The target is a DUF86 domain-containing protein from Methanomicrobiales.

Target sequence: MKDDSVYLRHILDEIAFLERIAKDRTLNDLINDDYFSHAVRSAIEVIGEAANNVPESVKGEYPDLPWKEMAALRNRIIHGYFRIDYSIVWDVIVNDLPEVKPAIFTILRDMDQHS

Starting minibinder sequence: SAQYYLLEYLFLLEQLSEAYNDPEALEELAEEYGELVDPEAKEIADEIVDEVLEEYPDDDDNTAAYKVFLRGRARGLTADEINYAVVKLVIRRQ

Structure prediction before any mutation:
């Protein structure tokens, strides 16, 4: 079903976008460049919304992916006792999100083989 | 292996924010993560928590938690083992 894959493709596209805009950038750029930090925050919002909207049947077939953790990246943590700072956001972009991409590609390949 | 250390750490921080003033909820988190952790990894986690508490007594909770995370990564702990250590740190700082 086309709708089953739409949110997975959104996650892929936004991770690829983050990788592209972060190329040759540093944590200092995230802290001090308002345009860059806004783009990063916007991409994280899209990833979180897309992860939230992936069908539960798909999430149940691939429980090892961090679905709820990605959904939690949306703006909910700003006002908690434990807050995200920019160094942690930077490390997510550089270290964790690239690991999500090949897992999503596997899901999409499995869906294509069943269509 | 696909380990999502930071994503899982950030989700733990949300859980901790909800449980901060609830000692029973904090102990429940520690038990849940502790069931996933080898006894040898618990020893390493406890060492890391002891080190951070002793070396950085003036850190706020966020800074101390992140130091535990980084040291856990350096020692080769899994995401669950690191999160266990962070919960233990928070409990001991209460």
């Amino acid at each position: 079903m086309k709708d089953d894959s739409v949110y997975l493709r959104h996650i892929l596209d936004e991770i690829a976008f983050l990788e592209r805009i972060a190329k040759d950038r540093t944590l200092n750029d995230l802290i001090n460049d308002d345009y860059f930090s806004h783009a990063v925050r916007s991409a994280i919002e899209v990833i979180g919304e897309a992860a939230n909207n992936v069908p539960e049947s798909v999430k149940g077939e691939y429980p090892d992916l961090p679905w709820k953790e990605m959904a939690a990246l949306r703006n909910r943590i700003i006002h908690g006792y434990f807050r995200i700072d920019y160094s942690i956001v930077w490390d997510v972009i550089v270290n964790d999100l690239p690991e999500v991409k090949p897992a999503i590609f596997t899901i999409l390949r499995d869906m294509d083989q069943h269509s | 292996s696909a380990q999502y250390y930071l994503l899982e750490y950030l989700f733990l921080l949300e859980q901790l924010s909800e449980a901060y003033n609830d000692p029973e909820a904090l102990e429940e988190l520690a038990e849940e993560y502790g069931e996933l952790v080898d006894p040898e990894a618990k020893e390493i986690a406890d060492e890391i928590v002891d080190e951070v508490l002793e070396e950085y007594p003036d850190d706020d909770d966020n800074t101390a938690a992140y130091k535990v995370f980084l040291r856990g990564r350096a020692r080769g702990l899994t995401a669950d083992e690191i999160n266990y250590a962070v919960v233990k740190l928070v409990i001991r700082r209460q």

Every structure, gain, loss and neutral result described here is computed rather than measured.

## Step 1: Phe11Leu/Asn62Tyr

Problem: How does the starting binder respond to Phe11Leu/Asn62Tyr, in its first and fourth helices?

Solution: Predicted binding is reduced, so the starting design remains the incumbent. Binder Phe11 originally lies against target Lys68, Glu69 and Ala72, and binder Asn62 against target Phe82. The variant cannot be placed reliably on the target, and either substitution could be responsible.

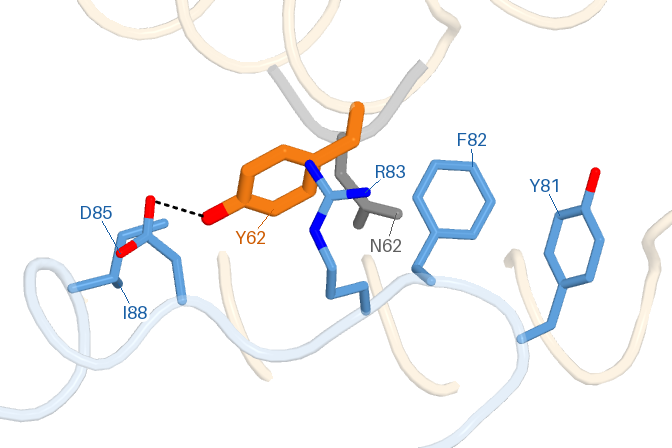
Asn62Tyr near target Tyr81, Phe82 and Arg83, with the old side chain gray, the new one orange and target residues blue. These views use one predicted model apiece and draw its polar contacts as dashes; the text follows the consensus of the predictions, so the two can differ.

## Step 2: Tyr4Lys/Leu7Ile

Problem: What follows from Tyr4Lys/Leu7Ile, in the binder's opening loop and first helix?

Solution: The pair brings a large predicted loss and is dropped. Binder Tyr4 normally meets target Pro66, Glu99 and Val100. Binder Leu7 sits among target Pro66, Glu69, Leu73, Val92 and Asp96, with a backbone hydrogen bond to Asp96. No dependable model of the new complex emerges, but removing a ring or moving a side-chain branch could spoil the fit to this partly nonpolar surface.

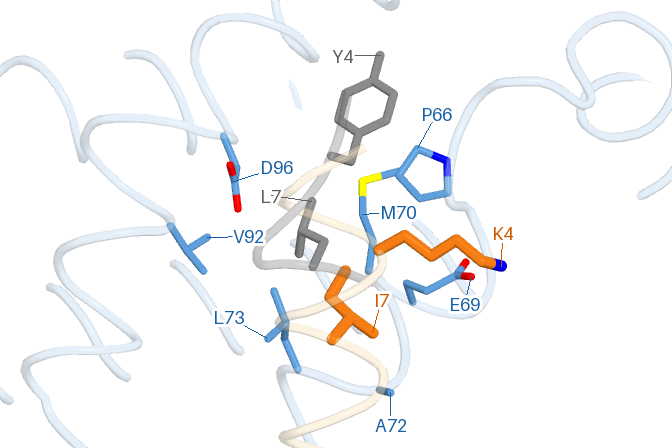
Tyr4Lys/Leu7Ile with target Pro66, Glu69, Leu73, Val92 and Asp96.

## Step 3: Leu6Tyr/Ser17Asp

Problem: How does Leu6Tyr/Ser17Asp, toward opposite ends of the binder's first helix, compare with the incumbent?

Solution: It scores far below and is discarded. Binder Leu6 contacts target Asp91 and Val92, while binder Ser17 hydrogen-bonds to the backbone of target Phe82. The variant's position on the target is uncertain, and this comparison alone cannot separate the substitutions.

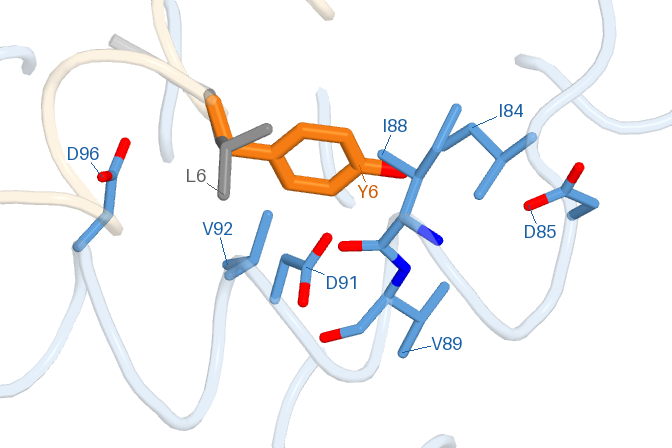
Leu6Tyr near target Ile88, Asp91, Val92 and Asp96, with the variant superimposed on the earlier design's pose.

## Step 4: Leu6Lys

Problem: What does Leu6Lys do by putting a positive charge early in the binder's first helix?

Solution: It is predicted to be damaging, and leucine stays. Lysine might seem suited to target Asp91 and Asp96, but the variant has no trustworthy bound arrangement to compare with leucine's packing against target Asp91 and Val92. Nearby opposite charges are apparently not enough, though the cause of the loss is unresolved.

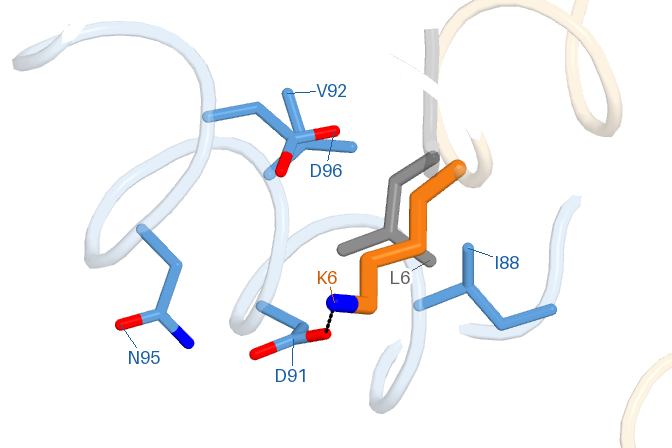
Leu6Lys beside target Asp91, Val92 and Asp96.

## Step 5: Leu6Tyr

Problem: What happens when the binder receives Leu6Tyr alone?

Solution: A large predicted gain makes this the new incumbent. Tyrosine keeps leucine's contacts with target Asp91 and Val92 and the backbone hydrogen bond to Asp96, while adding packing against target Ile88, Asn95 and Asp96. Binder Tyr4 now reaches target Asp96 too. A broad ring with a polar tip plausibly suits this mixed surface.

The result also implicates Ser17Asp in step 3, perhaps because aspartate brings a charge against the target backbone and cannot donate a side-chain hydrogen bond.

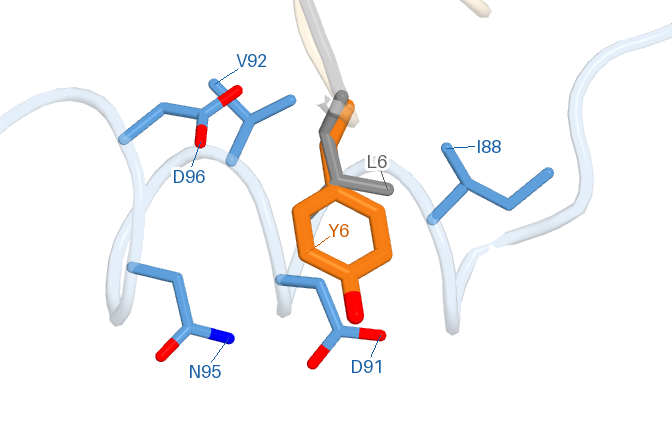
Leu6Tyr with target Ile88, Asp91, Val92, Asn95 and Asp96.

## Step 6: Tyr6Pro

Problem: How does Tyr6Pro fare at the same binder position?

Solution: Predicted binding is essentially unchanged, and tyrosine is retained. Proline still touches target Ile88, Asp91, Val92 and Asp96, but loses Asn95 and, lacking an amide hydrogen, the backbone bond to Asp96. Elsewhere, binder Tyr66 reaches target Ser87 and binder Arg73 forms a salt bridge with target Asp91, which may compensate.

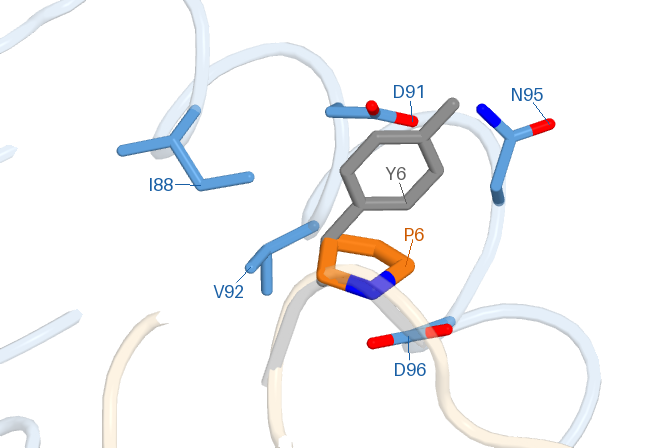
Tyr6Pro beside target Ile88, Asp91, Val92 and Asp96.

## Step 7: Ser17Thr/Asp61Pro

Problem: What is the effect of Ser17Thr/Asp61Pro, in the binder's first and fourth helices?

Solution: Predicted binding is sharply reduced, and neither is kept. In the incumbent, Ser17 bonds to the backbone of target Phe82, while binder Asp61 rests against target Tyr81 and Phe82 and hydrogen-bonds to Tyr81. Threonine might crowd its site, and proline would remove aspartate's bonding group, but without a reliable variant complex both ideas remain conjecture.

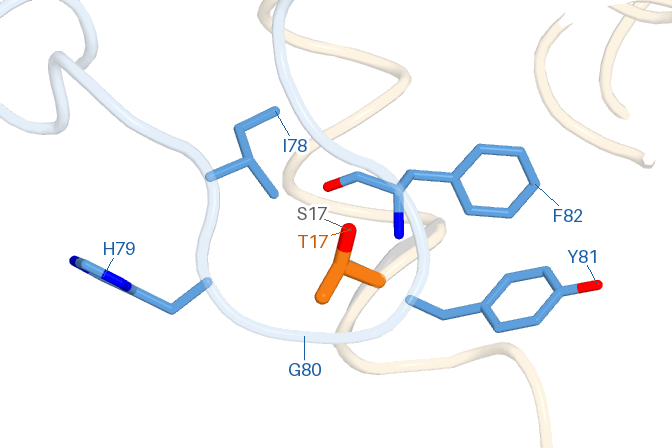
Ser17Thr near target Gly80, Tyr81 and Phe82, with the variant overlaid on the earlier design's pose.

## Step 8: Tyr6Glu/Glu14Lys

Problem: Where does Tyr6Glu/Glu14Lys, which rearranges charges along the binder's first helix, rank?

Solution: It scores about level with the incumbent, which stays. Binder Glu6 sits near the like charges of target Asp91 and Asp96, yet packs against them and Val92, keeps the backbone bond and hydrogen-bonds to target Asn95. Binder Glu14 had bonded to target Asn75 and touched Ile78, whereas lysine only grazes target Ala72. Binder Leu7 also loses target Glu69. These contacts do not readily explain the neutral result, and opposing effects may cancel.

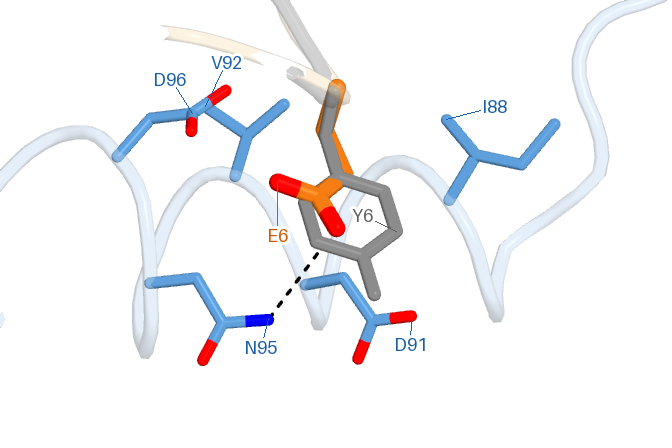
Tyr6Glu with target Asp91, Asn95 and Asp96.

## Step 9: Tyr4Gly

Problem: What does Tyr4Gly do in the binder's opening loop?

Solution: It is predicted to be highly damaging and is rejected. Tyrosine covers target Pro66, Asp96, Glu99 and Val100, while glycine scarcely reaches Asp96. Losing the ring's packing against proline and valine is the likely cost, possibly compounded by a more flexible loop.

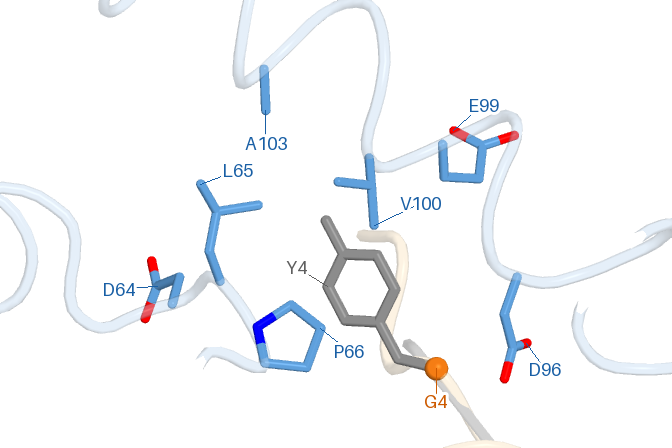
Tyr4Gly beside target Pro66, Asp96, Glu99 and Val100.

## Step 10: Glu14Met

Problem: How does the binder respond to Glu14Met in its first helix?

Solution: Predicted binding is greatly improved, and Met14 joins Tyr6 in the incumbent. Glutamate's hydrogen bond to target Asn75 and contact with Ile78 give way to packing against target Ala72 and Ile84. Binder Leu10, Leu13 and Ser17 also gain contacts with target Leu73, Ile84 and Gly80, respectively. A flexible, uncharged side chain probably lets the helix settle more closely onto this hydrophobic patch.

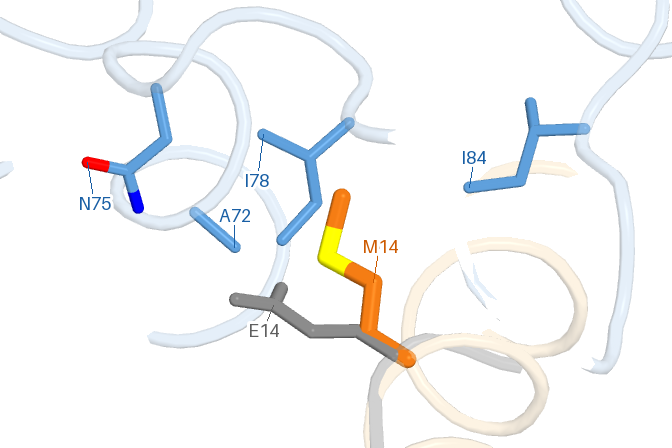
Glu14Met among target Ala72, Asn75, Ile78 and Ile84.

## Step 11: Phe11Leu

Problem: What is the effect of Phe11Leu by itself in the binder's first helix?

Solution: It is predicted to be tolerated, with no clear advantage, so phenylalanine stays. Leucine preserves the contacts with target Lys68 and Glu69 but gives up Ala72, suggesting that the ring is dispensable. This points toward Asn62Tyr as the trouble in step 1, although the surrounding design has since changed.

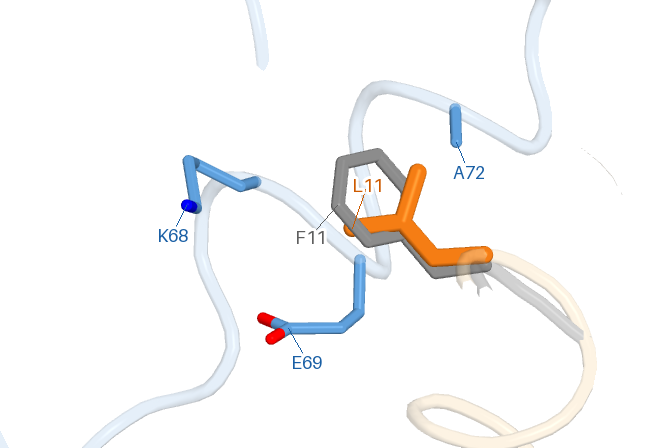
Phe11Leu with target Lys68, Glu69 and Ala72.

## Step 12: Ala2Arg/Asn62Gly

Problem: What comes of Ala2Arg/Asn62Gly, in the binder's opening loop and fourth helix?

Solution: The result is a predicted loss, leaving the incumbent in place. Binder Arg2 forms a salt bridge with target Glu99, which alanine hardly reached. However, binder Asn62 had packed against target Phe82 and Arg83 and bonded to the latter's backbone, whereas glycine merely brushes Phe82. Binder Leu10 also loses target Leu73. These losses seem to outweigh the new charge pair.

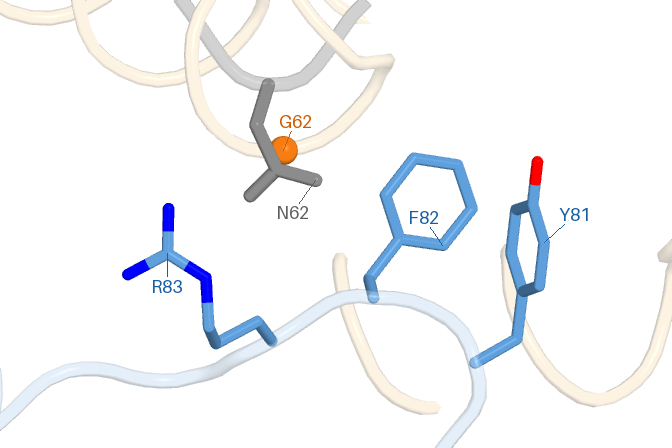
Asn62Gly near target Tyr81, Phe82 and Arg83.

## Step 13: Val90Arg

Problem: How does Val90Arg, in the binder's fifth helix, compare?

Solution: It scores below the incumbent and is set aside. Valine touches target Phe82, but arginine finds no lasting partner. Binder Leu13 also loses target Phe82, and binder Leu10 exchanges target Leu73 and Ile84 for Asp85. A long, charged side chain appears to disturb nonpolar packing well beyond its own position.

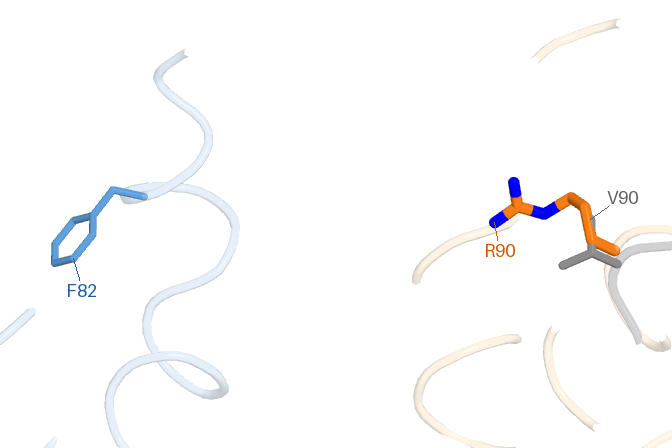
Val90Arg beside target Phe82.

## Step 14: Tyr5His

Problem: What does Tyr5His do at the beginning of the binder's first helix?

Solution: Predicted binding is about the same, and the substitution is not adopted. Either ring makes only glancing contact with target Asp96, so this position probably contributes little to the interface.

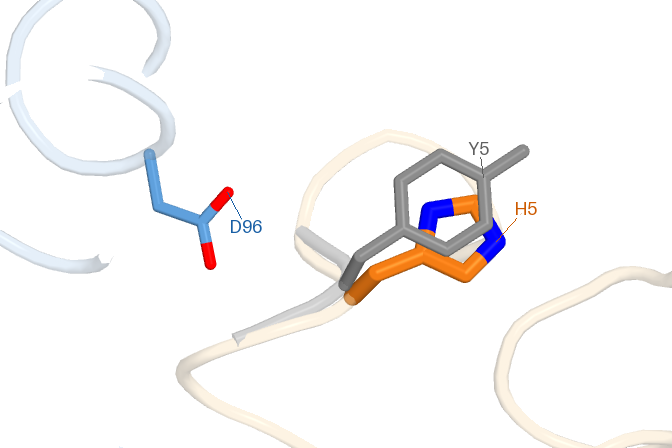
Tyr5His near target Asp96.

## Step 15: Glu8Lys/Tyr20Trp

Problem: How does Glu8Lys/Tyr20Trp, in the binder's first helix and the following loop, fare?

Solution: The pair is predicted to be advantageous, and both enter the incumbent. Binder Lys8 keeps the contact with target Glu69 while removing glutamate's like-charge pairing. Binder Trp20 gives up tyrosine's hydrogen bond to target Tyr81 but extends its packing from Tyr81 to Phe82. Reduced repulsion, broader aromatic contact or both could account for the gain.

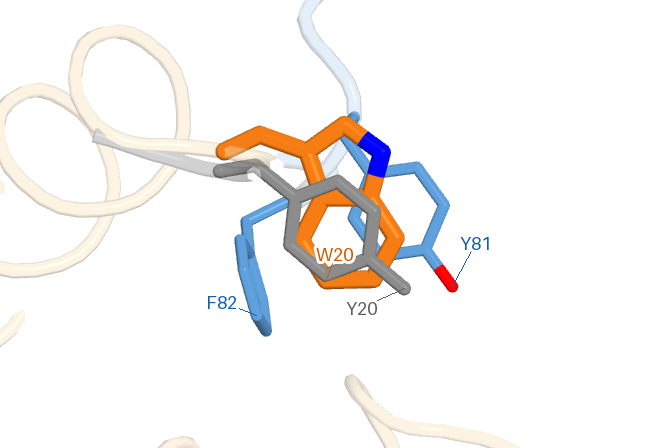
Tyr20Trp with target Tyr81 and Phe82.

## Step 16: Leu10Ala/Asn62Glu

Problem: What follows from Leu10Ala/Asn62Glu, in the binder's first and fourth helices?

Solution: Predicted binding is reduced, so the incumbent stands. Binder Leu10 fits against target Leu73, Ile84 and Ile88, whereas alanine only skims Leu73 and Ile88. Binder Glu62 keeps none of asparagine's contacts with target Phe82 and Arg83. Binder Leu7, Leu13 and Ser17 also lose target Leu73, Ile84 and Gly80, respectively. The interface seems to loosen broadly, with each substitution's share unknown.

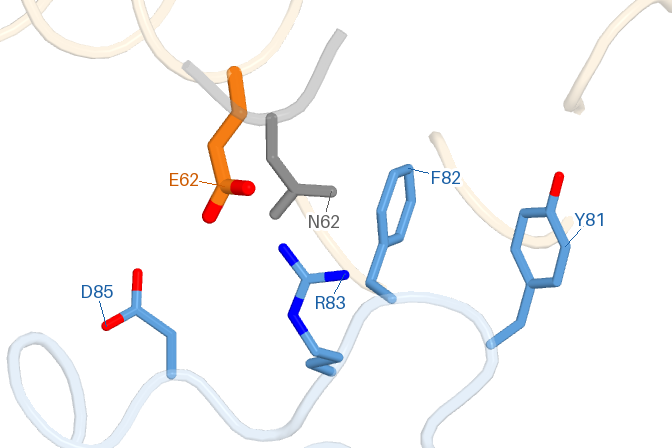
Asn62Glu near target Phe82, Arg83 and Asp85.

## Step 17: Phe11Tyr/Ser17Asn

Problem: What is the effect of Phe11Tyr/Ser17Asn in the binder's first helix?

Solution: The pair is predicted to be roughly neutral and is not carried forward. Binder Tyr11 meets target Lys68, Glu69 and Ala72, as phenylalanine does. Binder Asn17 preserves serine's contact with target Gly80 and its hydrogen bonds to the backbone of Tyr81 and Phe82, adding some packing against Phe82. A neutral amide can apparently stand in for the hydroxyl.

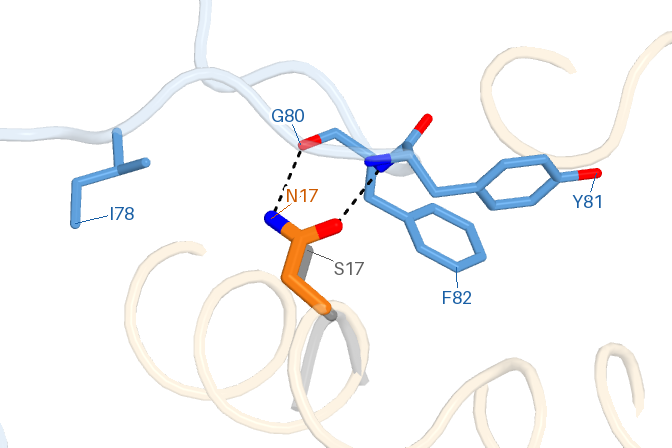
Ser17Asn beside target Gly80, Tyr81 and Phe82.

## The resulting design and what the target favors

The best design overall is the incumbent from step 15. It carries Leu6Tyr/Glu8Lys/Glu14Met/Tyr20Trp, scores far above the start and has a confidently predicted interface.

Final sequence: SAQYYYLKYLFLLMQLSEAWNDPEALEELAEEYGELVDPEAKEIADEIVDEVLEEYPDDDDNTAAYKVFLRGRARGLTADEINYAVVKLVIRRQ

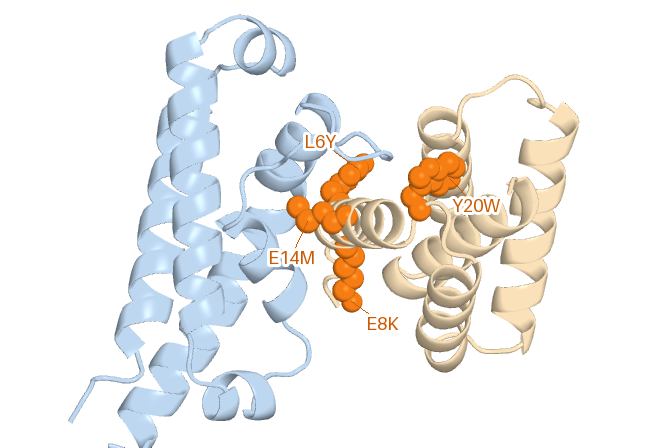
The whole final complex, with the target pale blue, the binder pale orange and side chains that differ from the start as orange spheres.

The predictions favor a binder whose first helix presents a nonpolar face, made of Leu7, Leu10, Leu13 and Met14, to target Ala72, Leu73, Ile84, Ile88 and Val92. The clearest single-substitution evidence supports methionine over glutamate at binder position 14, tyrosine at position 4 against target Pro66 and Val100, and tyrosine over leucine at position 6, where proline does about as well as tyrosine. Binder positions 5 and 11 accept the alternatives tried.

Around the target loop from Gly80 to Arg83, the predictions favor neutral hydrogen-bonding side chains, with serine or asparagine at binder position 17 and asparagine at 62, alongside binder Asp61 and a compact nonpolar residue at 90. Binder Trp20 against this loop and Lys8 beside target Glu69 are favored as a pair.

The substitutions to avoid in the binder, by these predictions, are glycine at 4, lysine at 6, aspartate at 17 and arginine at 90. Altering Leu7 or Asp61, shortening Leu10, replacing Asn62 or placing threonine at 17 also looks risky, although that evidence comes only from paired substitutions.